Interviewer: The target is a leucine-rich repeat domain-containing protein from Bacteroides, possibly just one domain of it: MTGCKYQNCSGLTSIVIGNGIKRLPTYVFGGCTSLSSIIIPANVETIETKAFKDCSALKEIHVKNPLPPTVYDAFSTYSHVVLYVPIGSKEAYQNHSIWGKFSTIIEE

The starting binder is a nanobody, numbered sequentially along its chain: QVQLVESGGGLVQAGGSLRLSCAASGSISDDYEMGWYRQAPGKQRELVAAINQYGIEGYADSVKGRFTLSRDNAKNTVYLQMNSLKPEDTAVYYCNVDSDEDYWGQGTQVTVSS

The predicted pose of the binder on its target:
């Protein structure tokens, strides 16, 4: 996806991923420097490489799948992002080789 | 070589609703984004809402929860459902298709009276 329109200076900061989407493609949110929070719906099963590359303002990720999606090298940083996961799923995310890199994982 | 035809604008009282349509003709590739921009007098054109080829939607904070995009693939048409309209939504609304090239509609006036 060349040029992420969602990051333009007009304040477009709300992204809705439809419930029928199973896969977040490579670079789909690449360069979304104004994206501060995102909800990843339960039907998303795969997150491709660099899907969230350079999302430098990202503070919160709310993943709704109780089973951790297959994820490749999708994120640029893990230390300043709170990962919110479904109740009962925290250990699965913590033990995952990539999702477990998030320093703060909270059930909600 | 994409032509865009907008419709659905008009005058509405605050709290009312309008549905904008943008019909695209010609060859649209699978790697496109469609969206709505608006421009009020004396202001810069701003992106209001967009949807990409995967069906992922983005909204400006000022319209979140009030405006909803939808798409009819059979008609190559995107819709903007605008609910709970406010006077500050008054603007010319432009459809945009961003693919290999950037295509724009002629604009449709939306006027929200108090």
């Amino acid at each position: 996806m060349t040029g992420c329109k969602y990051q333009n200076c007009s304040g477009l900061t709300s992204i809705v991923i439809g419930n029928g989407i199973k896969r977040l493609p490579t670079y789909v949110f690449g360069g979304c420097t104004s994206l501060s929070s995102i909800i990843i719906p339960a039907n998303v099963e795969t997150i491709e490489t660099k899907a969230f590359k350079d999302c430098s303002a990202l503070k919160e990720i709310h993943v709704k799948n109780p089973l951790p999606p297959t994820v490749y090298d999708a994120f640029s940083t893990y230390s300043h992002v709170v990962l919110y996961v479904p109740i009962g799923s925290k250990e699965a995310y913590q033990n995952h080789s990539i999702w477990g890199k998030f320093s703060t994982i909270i059930e909600e | 070589q994409v032509q865009l035809v907008e419709s659905g604008g008009g005058l509405v009282q605050a709290g009312g609703s309008l549905r904008l349509s943008c019909a695209a003709s010609g060859s649209i590739s699978d790697d496109y984004e469609m969206g709505w921009y608006r421009q009020a007098p004396g202001k810069q054109r701003e992106l209001v809402a967009a949807i990409n080829q995967y069906g992922i939607e983005g909204y400006a904070d000022s319209v979140k929860g009030r405006f909803t995009l939808s798409r009819d693939n059979a008609k190559n048409t995107v819709y903007l459902q605008m609910n709970s309209l406010k006077p500050e939504d008054t603007a010319v609304y432009y459809c945009n298709v961003d693919s290999d090239e950037d295509y724009w509609g002629q604009g449709t006036q939306v006027t929200v009276s108090s």

Where do they meet?

Designer: Along the target's N-terminal loops and its strand from Thr13 to Val16. The binder's Glu57 and Tyr59, in CDR2, pair backbone to backbone with that strand. Its Tyr54 rests on the target's Pro25, and its Ile56 on Ile21 and Phe29. The binder's Glu33, Leu47 and Asn96 surround the target's Lys5. All structures here, and all verdicts on binding, are computed rather than measured.

Interviewer: Should I expect A50P to boost binding?

Designer: No, expect a decline. Ala50, in CDR2, only grazes the target's Tyr6, and with proline no reliable pose emerges. Proline restricts the backbone and removes an amide hydrogen, which may distort this stretch.

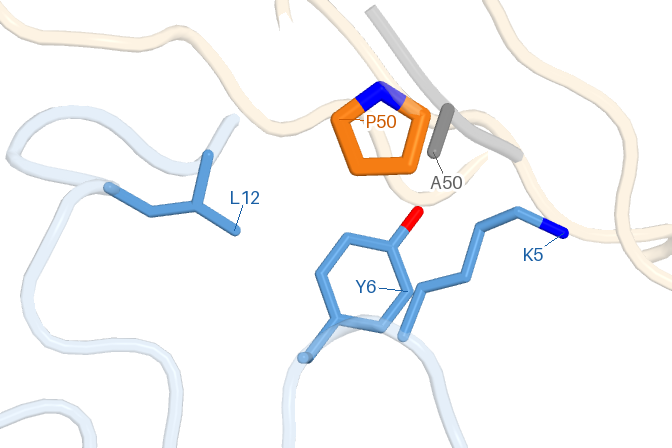
A50P near the target's Lys5, Tyr6 and Leu12, with the old side chain gray, the new one orange and target residues blue. Here and below, any dashes link polar atoms that lie close in one sampled model; only those that persist from model to model count as bonds in the text.

Interviewer: Relative to the baseline, would E57Y be expected to raise or lower binding?

Designer: Lower it, most likely. Glu57 hydrogen-bonds to the target's Val16 through the backbone, which tyrosine could also do, yet the pose becomes uncertain. That bond alone doesn't explain the loss.

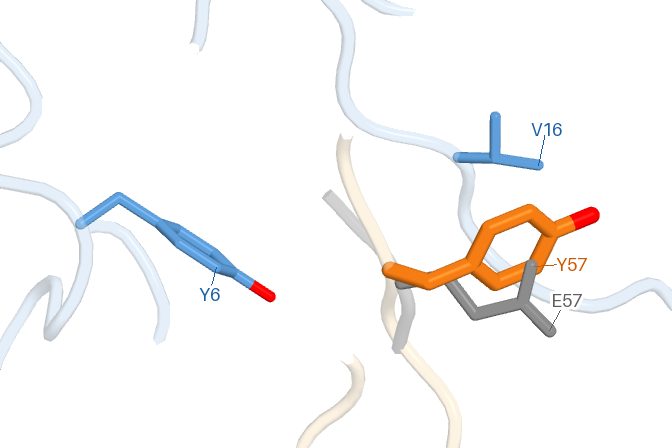
E57Y beside the target's Tyr6 and Val16.

Interviewer: I only have budget for improvements. Does Y54M/G58D/D102R qualify?

Designer: It doesn't; predicted binding falls, with no dependable pose. Tyr54 lies against the target's Pro25, Gly58 skims its Tyr6, Leu12, Ser14 and Ile15, and Asp102 in CDR3 has no steady contact. Aspartate might crowd the strand pairing at 58, but the three effects can't be separated.

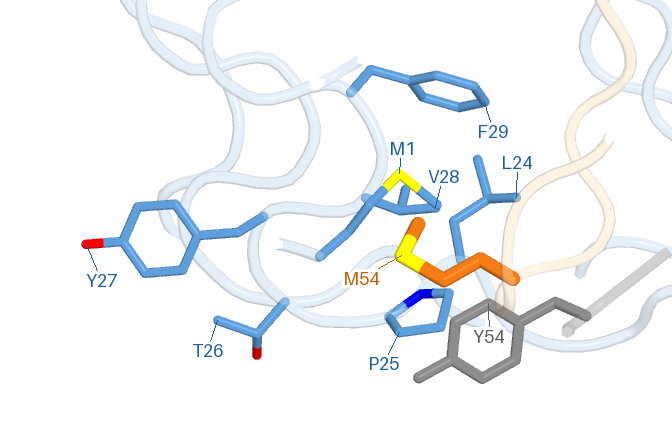
Y54M laid onto the earlier design's pose, near the target's Leu24, Pro25, Val28 and Phe29.

Interviewer: Is predicted binding better after D98G, or not?

Designer: Not better; it is expected to be about the same. Asp98, in CDR3, only brushes the target's Lys5, and glycine makes no lasting contact, so little seems at stake. The baseline stays.

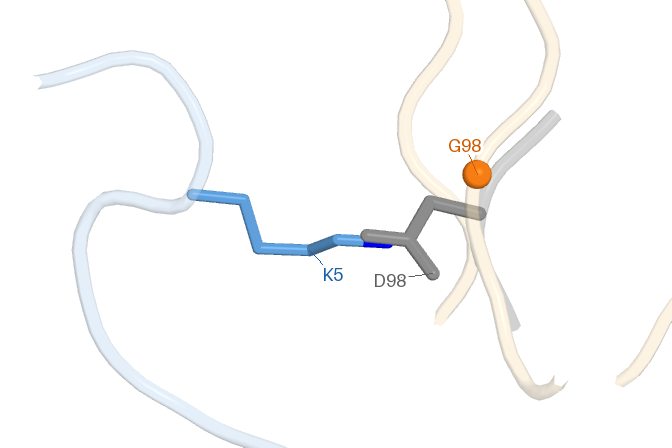
D98G near the target's Lys5.

Interviewer: Would ordering Y54M/Y59R be expected to give me a better binder?

Designer: No, a worse one is predicted, without a settled pose. Besides changing the contact with the target's Pro25, this replaces Tyr59, which bonds to the target's Thr13 and Ser14 backbone and covers Val16. Charged arginine may suit that valine poorly, though it isn't tested alone.

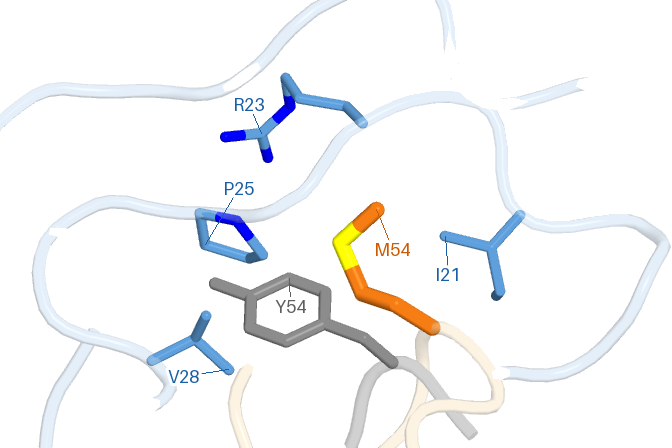
Y54M among the target's Ile21, Arg23, Pro25 and Val28.

Interviewer: Should I expect a boost from E33S/G35N/D100E?

Designer: Yes, a boost is likely, and this becomes the baseline. In CDR1, Glu33 leans on the target's Lys5, whereas the shorter Ser33 hydrogen-bonds to that lysine's backbone. The binder's Ala50 now meets the target's Tyr6, while its Asn96 loses the bond to Lys5. Positions 35 and 100 have no steady contact before or after. Serine is a plausible contributor, but the three arrive together.

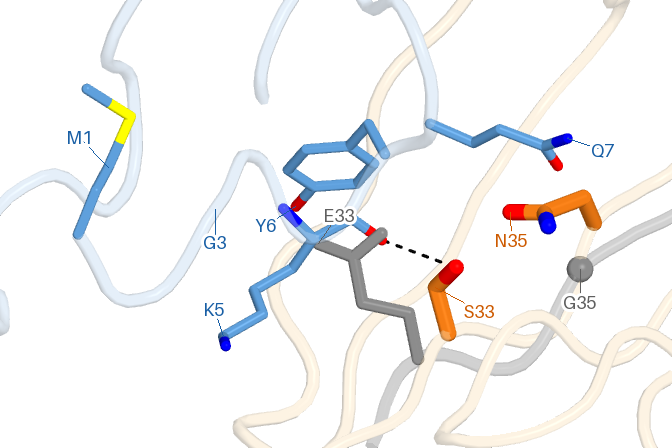
E33S/G35N near the target's Lys5, Tyr6 and Gln7.

Interviewer: Is A50V/I51L predicted to raise or lower binding?

Designer: Lower it, most likely. Ala50 sits against the target's Tyr6 and Ile51 just reaches it. With both replaced, the model finds no convincing pose. Branched valine may need more room than there is, or leucine may disturb CDR2.

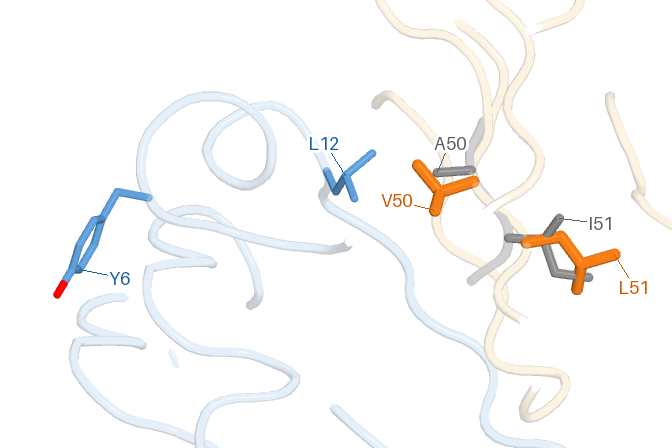
A50V/I51L near the target's Tyr6 and Leu12.

Interviewer: Does S33H earn a place in my budget?

Designer: It doesn't; predicted binding drops sharply. Serine's hydroxyl can reach the backbone of the target's Lys5, while histidine gives no trustworthy pose. A rigid ring probably fits badly so close to that loop.

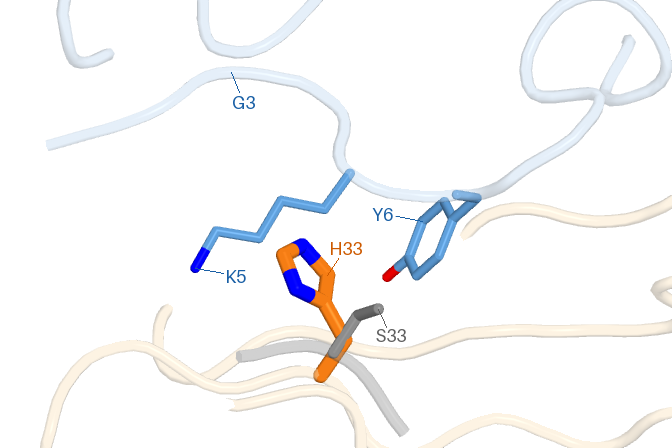
S33H beside the target's Gly3, Lys5 and Tyr6.

Interviewer: Is computed binding better after Y54M alone?

Designer: Better, yes, by prediction, so it joins the baseline. Tyrosine rests on the target's Pro25, but methionine reaches Cys4 and Ile21 as well. A flexible nonpolar chain seems to follow this patch better than a flat ring. The earlier losses involving Y54M may therefore come from its companions, although the baseline has changed too.

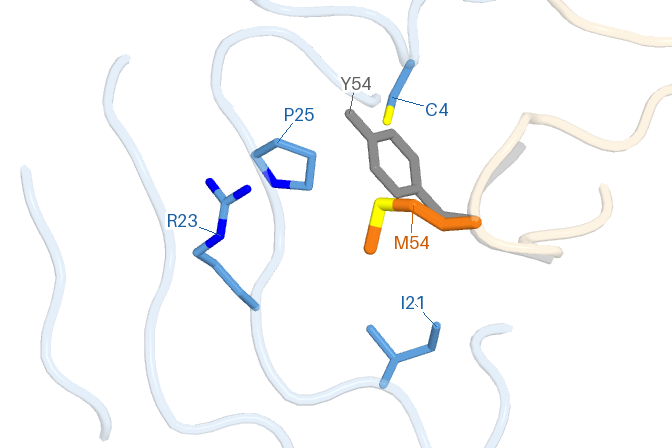
Y54M with the target's Cys4, Ile21, Arg23 and Pro25.

Interviewer: Is ordering Y59G predicted to get me a better binder?

Designer: No, a much worse one is expected, with no reliable pose. Tyr59's bonds to the target's Thr13 and Ser14 use its backbone, but glycine is flexible and poor at holding a strand in shape. Losing the ring probably loosens the pairing.

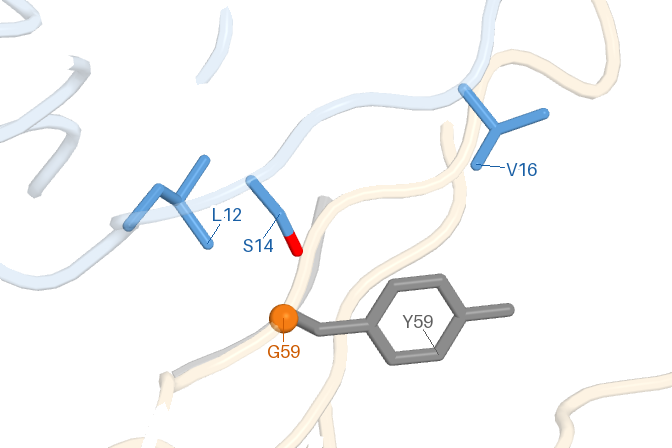
Y59G opposite the target's Leu12, Ser14 and Val16.

Interviewer: Should I expect Q53D/D98G to boost binding?

Designer: Yes, a gain is likely, and both are kept. Gln53 has no steady partner, while Asp53 grazes the target's Met1. Position 98 trades contact with the target's Gln7 for a light touch on Tyr6. The binder's Asp31, Ser33 and Asp61 gain hydrogen bonds to the target's Met1 backbone, Gln7 and Thr13 respectively, while its Ala50, Asn52 and Ile56 lose contacts with Tyr6. The interface seems to resettle. D98G was neutral on the earlier baseline, but that doesn't prove Q53D is responsible.

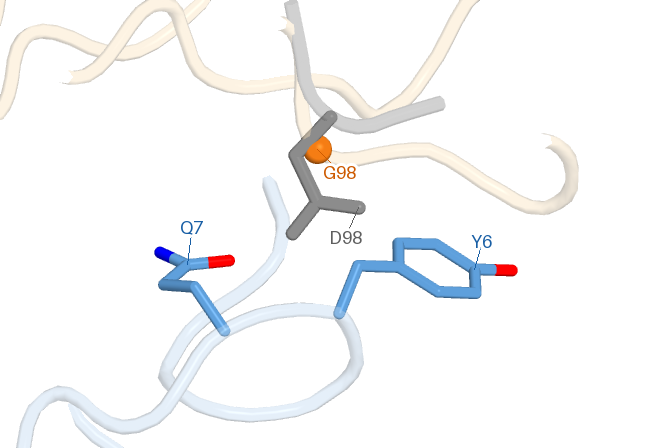
D98G near the target's Tyr6 and Gln7.

Interviewer: Would D102E be expected to raise or lower binding?

Designer: Neither; it would likely change little, and the baseline stands. The charge is preserved, and a faint contact with the target's Tyr6 disappears, as does the binder's Glu100 contact there. Both appear dispensable.

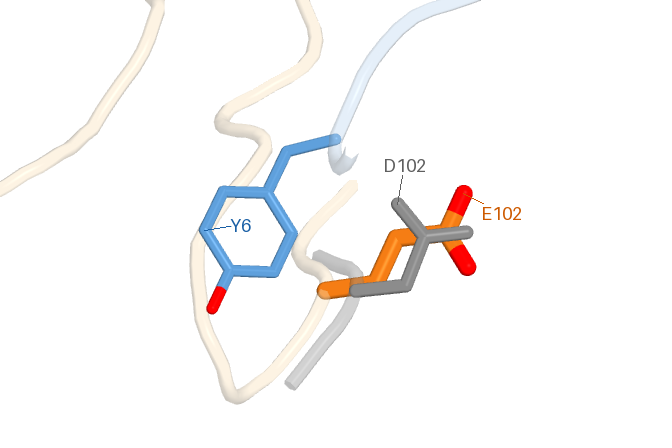
D102E near the target's Tyr6.

Interviewer: Does S33F/I56V/Y59R qualify as an improvement?

Designer: It doesn't; computed binding falls steeply and the pose is unresolved. Phenylalanine can't make Ser33's hydrogen bond to the target's Gln7, valine shortens the side chain meeting its Phe29, and arginine replaces the ring over its Val16. Any of these could hurt.

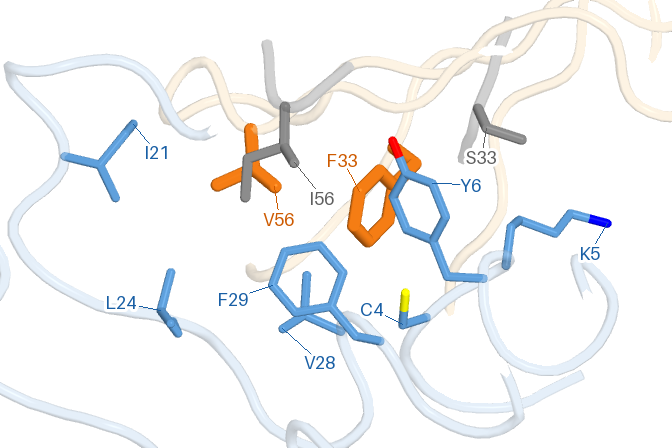
I56V/S33F among the target's Lys5, Tyr6, Ile21 and Phe29.

Interviewer: Is modelled binding better after N52D, or not?

Designer: Not. It's predicted to be far worse. Asn52 lightly touches the target's Met1 and Val28. Aspartate lies against the target's Lys5 instead, and the binder's Asp61 loses its bond to Thr13. Pairing with lysine sounds attractive, but aspartate lacks asparagine's hydrogen-bond donor, and a charge beside Asp53 may shift the loop.

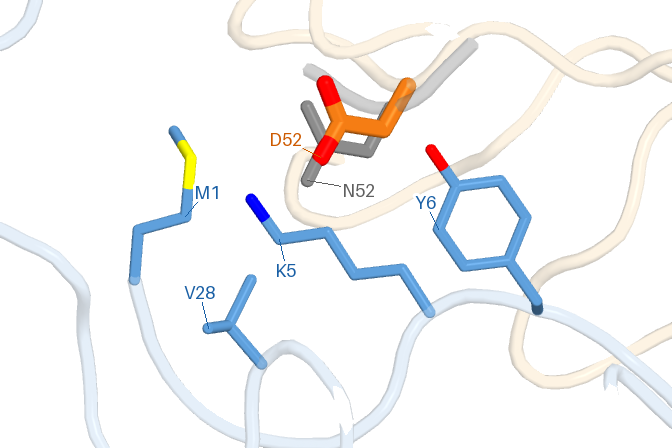
N52D near the target's Met1, Lys5, Tyr6 and Val28.

Interviewer: Is S33A/M54Y predicted to be a better binder to order?

Designer: No, expect a far worse one. Ala33 has no hydroxyl for the target's Gln7 and only brushes Lys5. Tyr54 keeps the target's Pro25 but gives up Ile21, which the binder's Ile56 picks up. The binder's Asp61 and Glu100 also lose contacts. This fits the earlier preference for methionine, though alanine's share is unknown.

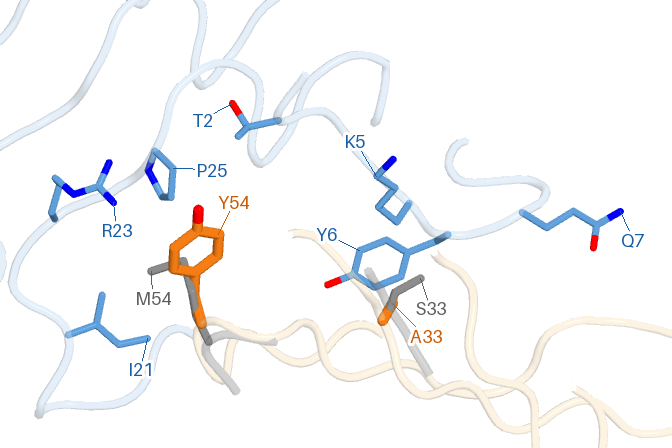
M54Y/S33A with the target's Lys5, Gln7, Ile21 and Pro25.

Interviewer: Should I expect D53W/G55W/S99T to boost binding?

Designer: No, expect a steep decline, with no credible pose. The original residues only skim the target's Met1, Val16 and Tyr6, respectively. Two tryptophans may overfill the CDR2 turn, which may also need glycine's flexibility, but no substitution is isolated.

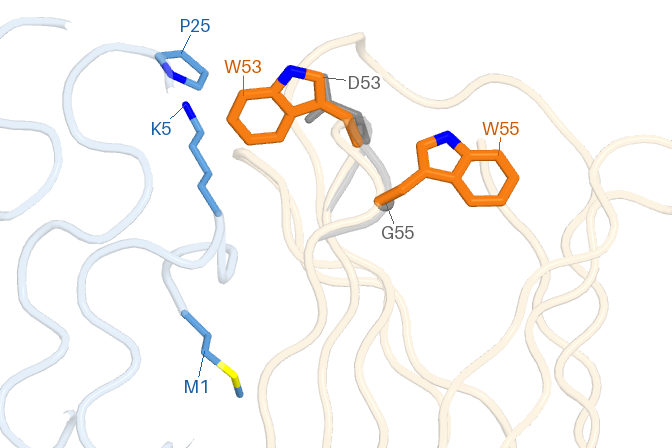
D53W/G55W near the target's Met1, Lys5 and Pro25.

Interviewer: Is Y59F predicted to raise or lower binding?

Designer: Raise it, most likely, and it enters the baseline. Phenylalanine keeps the backbone bonds to the target's Thr13 and Ser14 and the contact with Val16, so the hydroxyl seems unnecessary. The binder's Ser33 takes over from Asp31 in bonding to the target's Met1 backbone, and its Asn35 and Leu47 engage Gln7, while Glu100 leaves Tyr6. The local contacts don't explain the gain; these distant shifts might.

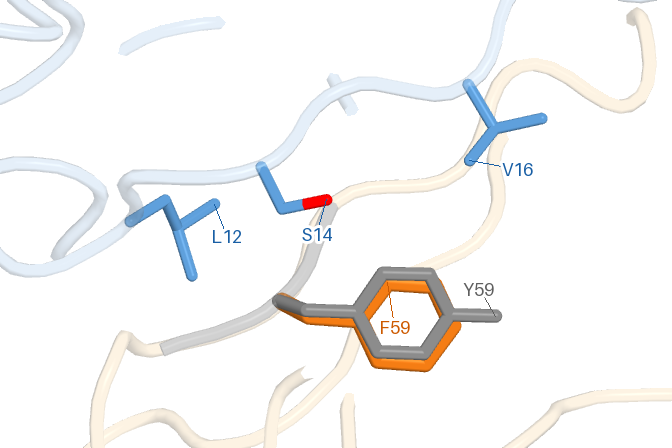
Y59F opposite the target's Leu12, Ser14 and Val16.

Interviewer: Is E57I worth my budget?

Designer: It isn't; modelled binding drops a long way. The backbone bond to the target's Val16 survives, but CDR1 loses Asp31's salt bridge to the target's Lys5, Ser33's bond to Met1 and Asn35's to Gln7. Tyrosine also lost ground here, so glutamate may help set the binder's orientation.

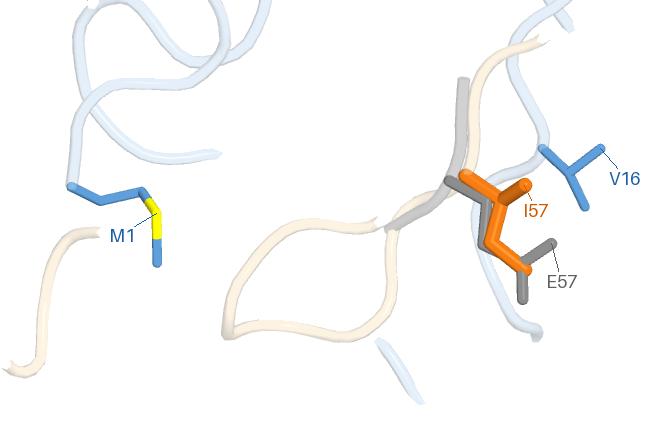
E57I with the target's Met1 and Val16.

Interviewer: Is binding expected to be better after M54D?

Designer: No, it's predicted to be much worse, with no clear pose. Methionine covers the target's Ile21 and Pro25. Short, charged aspartate probably can't fill that space and is costly to bury there.

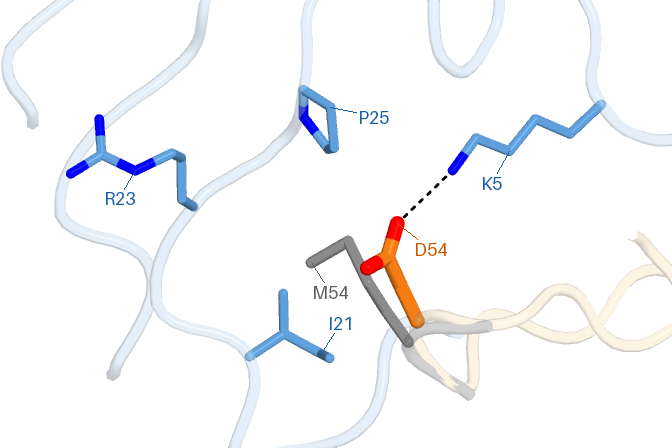
M54D near the target's Lys5, Ile21, Arg23 and Pro25.

Interviewer: Which design is best overall?

Designer: The one carrying E33S/G35N/Q53D/Y54M/Y59F/D98G/D100E, with a confidently modelled interface and predicted binding far above the start: QVQLVESGGGLVQAGGSLRLSCAASGSISDDYSMNWYRQAPGKQRELVAAINDMGIEGFADSVKGRFTLSRDNAKNTVYLQMNSLKPEDTAVYYCNVGSEEDYWGQGTQVTVSS

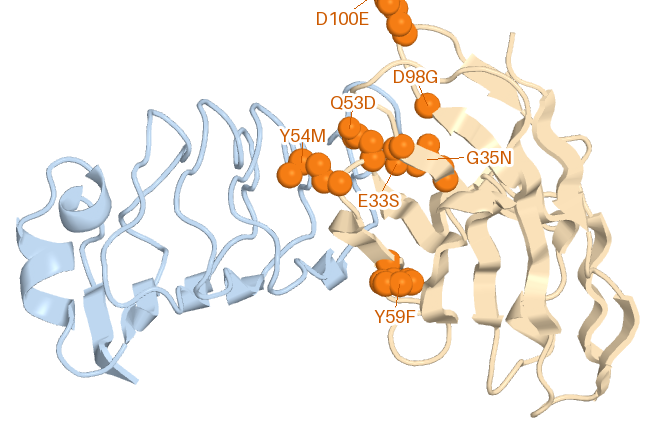
The whole final complex, with the target pale blue, the binder pale orange and side chains that differ from the start as orange spheres.

Interviewer: What does this target want from a binder?

Designer: The predictions favor three things. First is backbone pairing with the target's Thr13, Ser14 and Val16, using glutamate at binder position 57 and an aromatic ring, preferably phenylalanine, at 59. The binder's Asp61 and Lys64 support that edge.

Second is nonpolar cover for the target's Ile21, Pro25 and Phe29, from the binder's Met54 and Ile56.

Third is a polar network around the target's N-terminus. The binder's Ser33 and Asn52 bond to the Met1 backbone, Ser33 and Asn35 to Gln7, and Tyr37 to the Asn8 backbone, while Asp31 pairs with Lys5. The binder's Leu47 sits against the target's Gln7 and Leu12.

On the binder, the predictions argue against rings at 33, proline at 50, aspartate at 52 or 54, tyrosine or isoleucine at 57, and glycine at 59. Arginine at 59 and added bulk at 50, 53 or 55 are also suspect, though they appear only in combinations.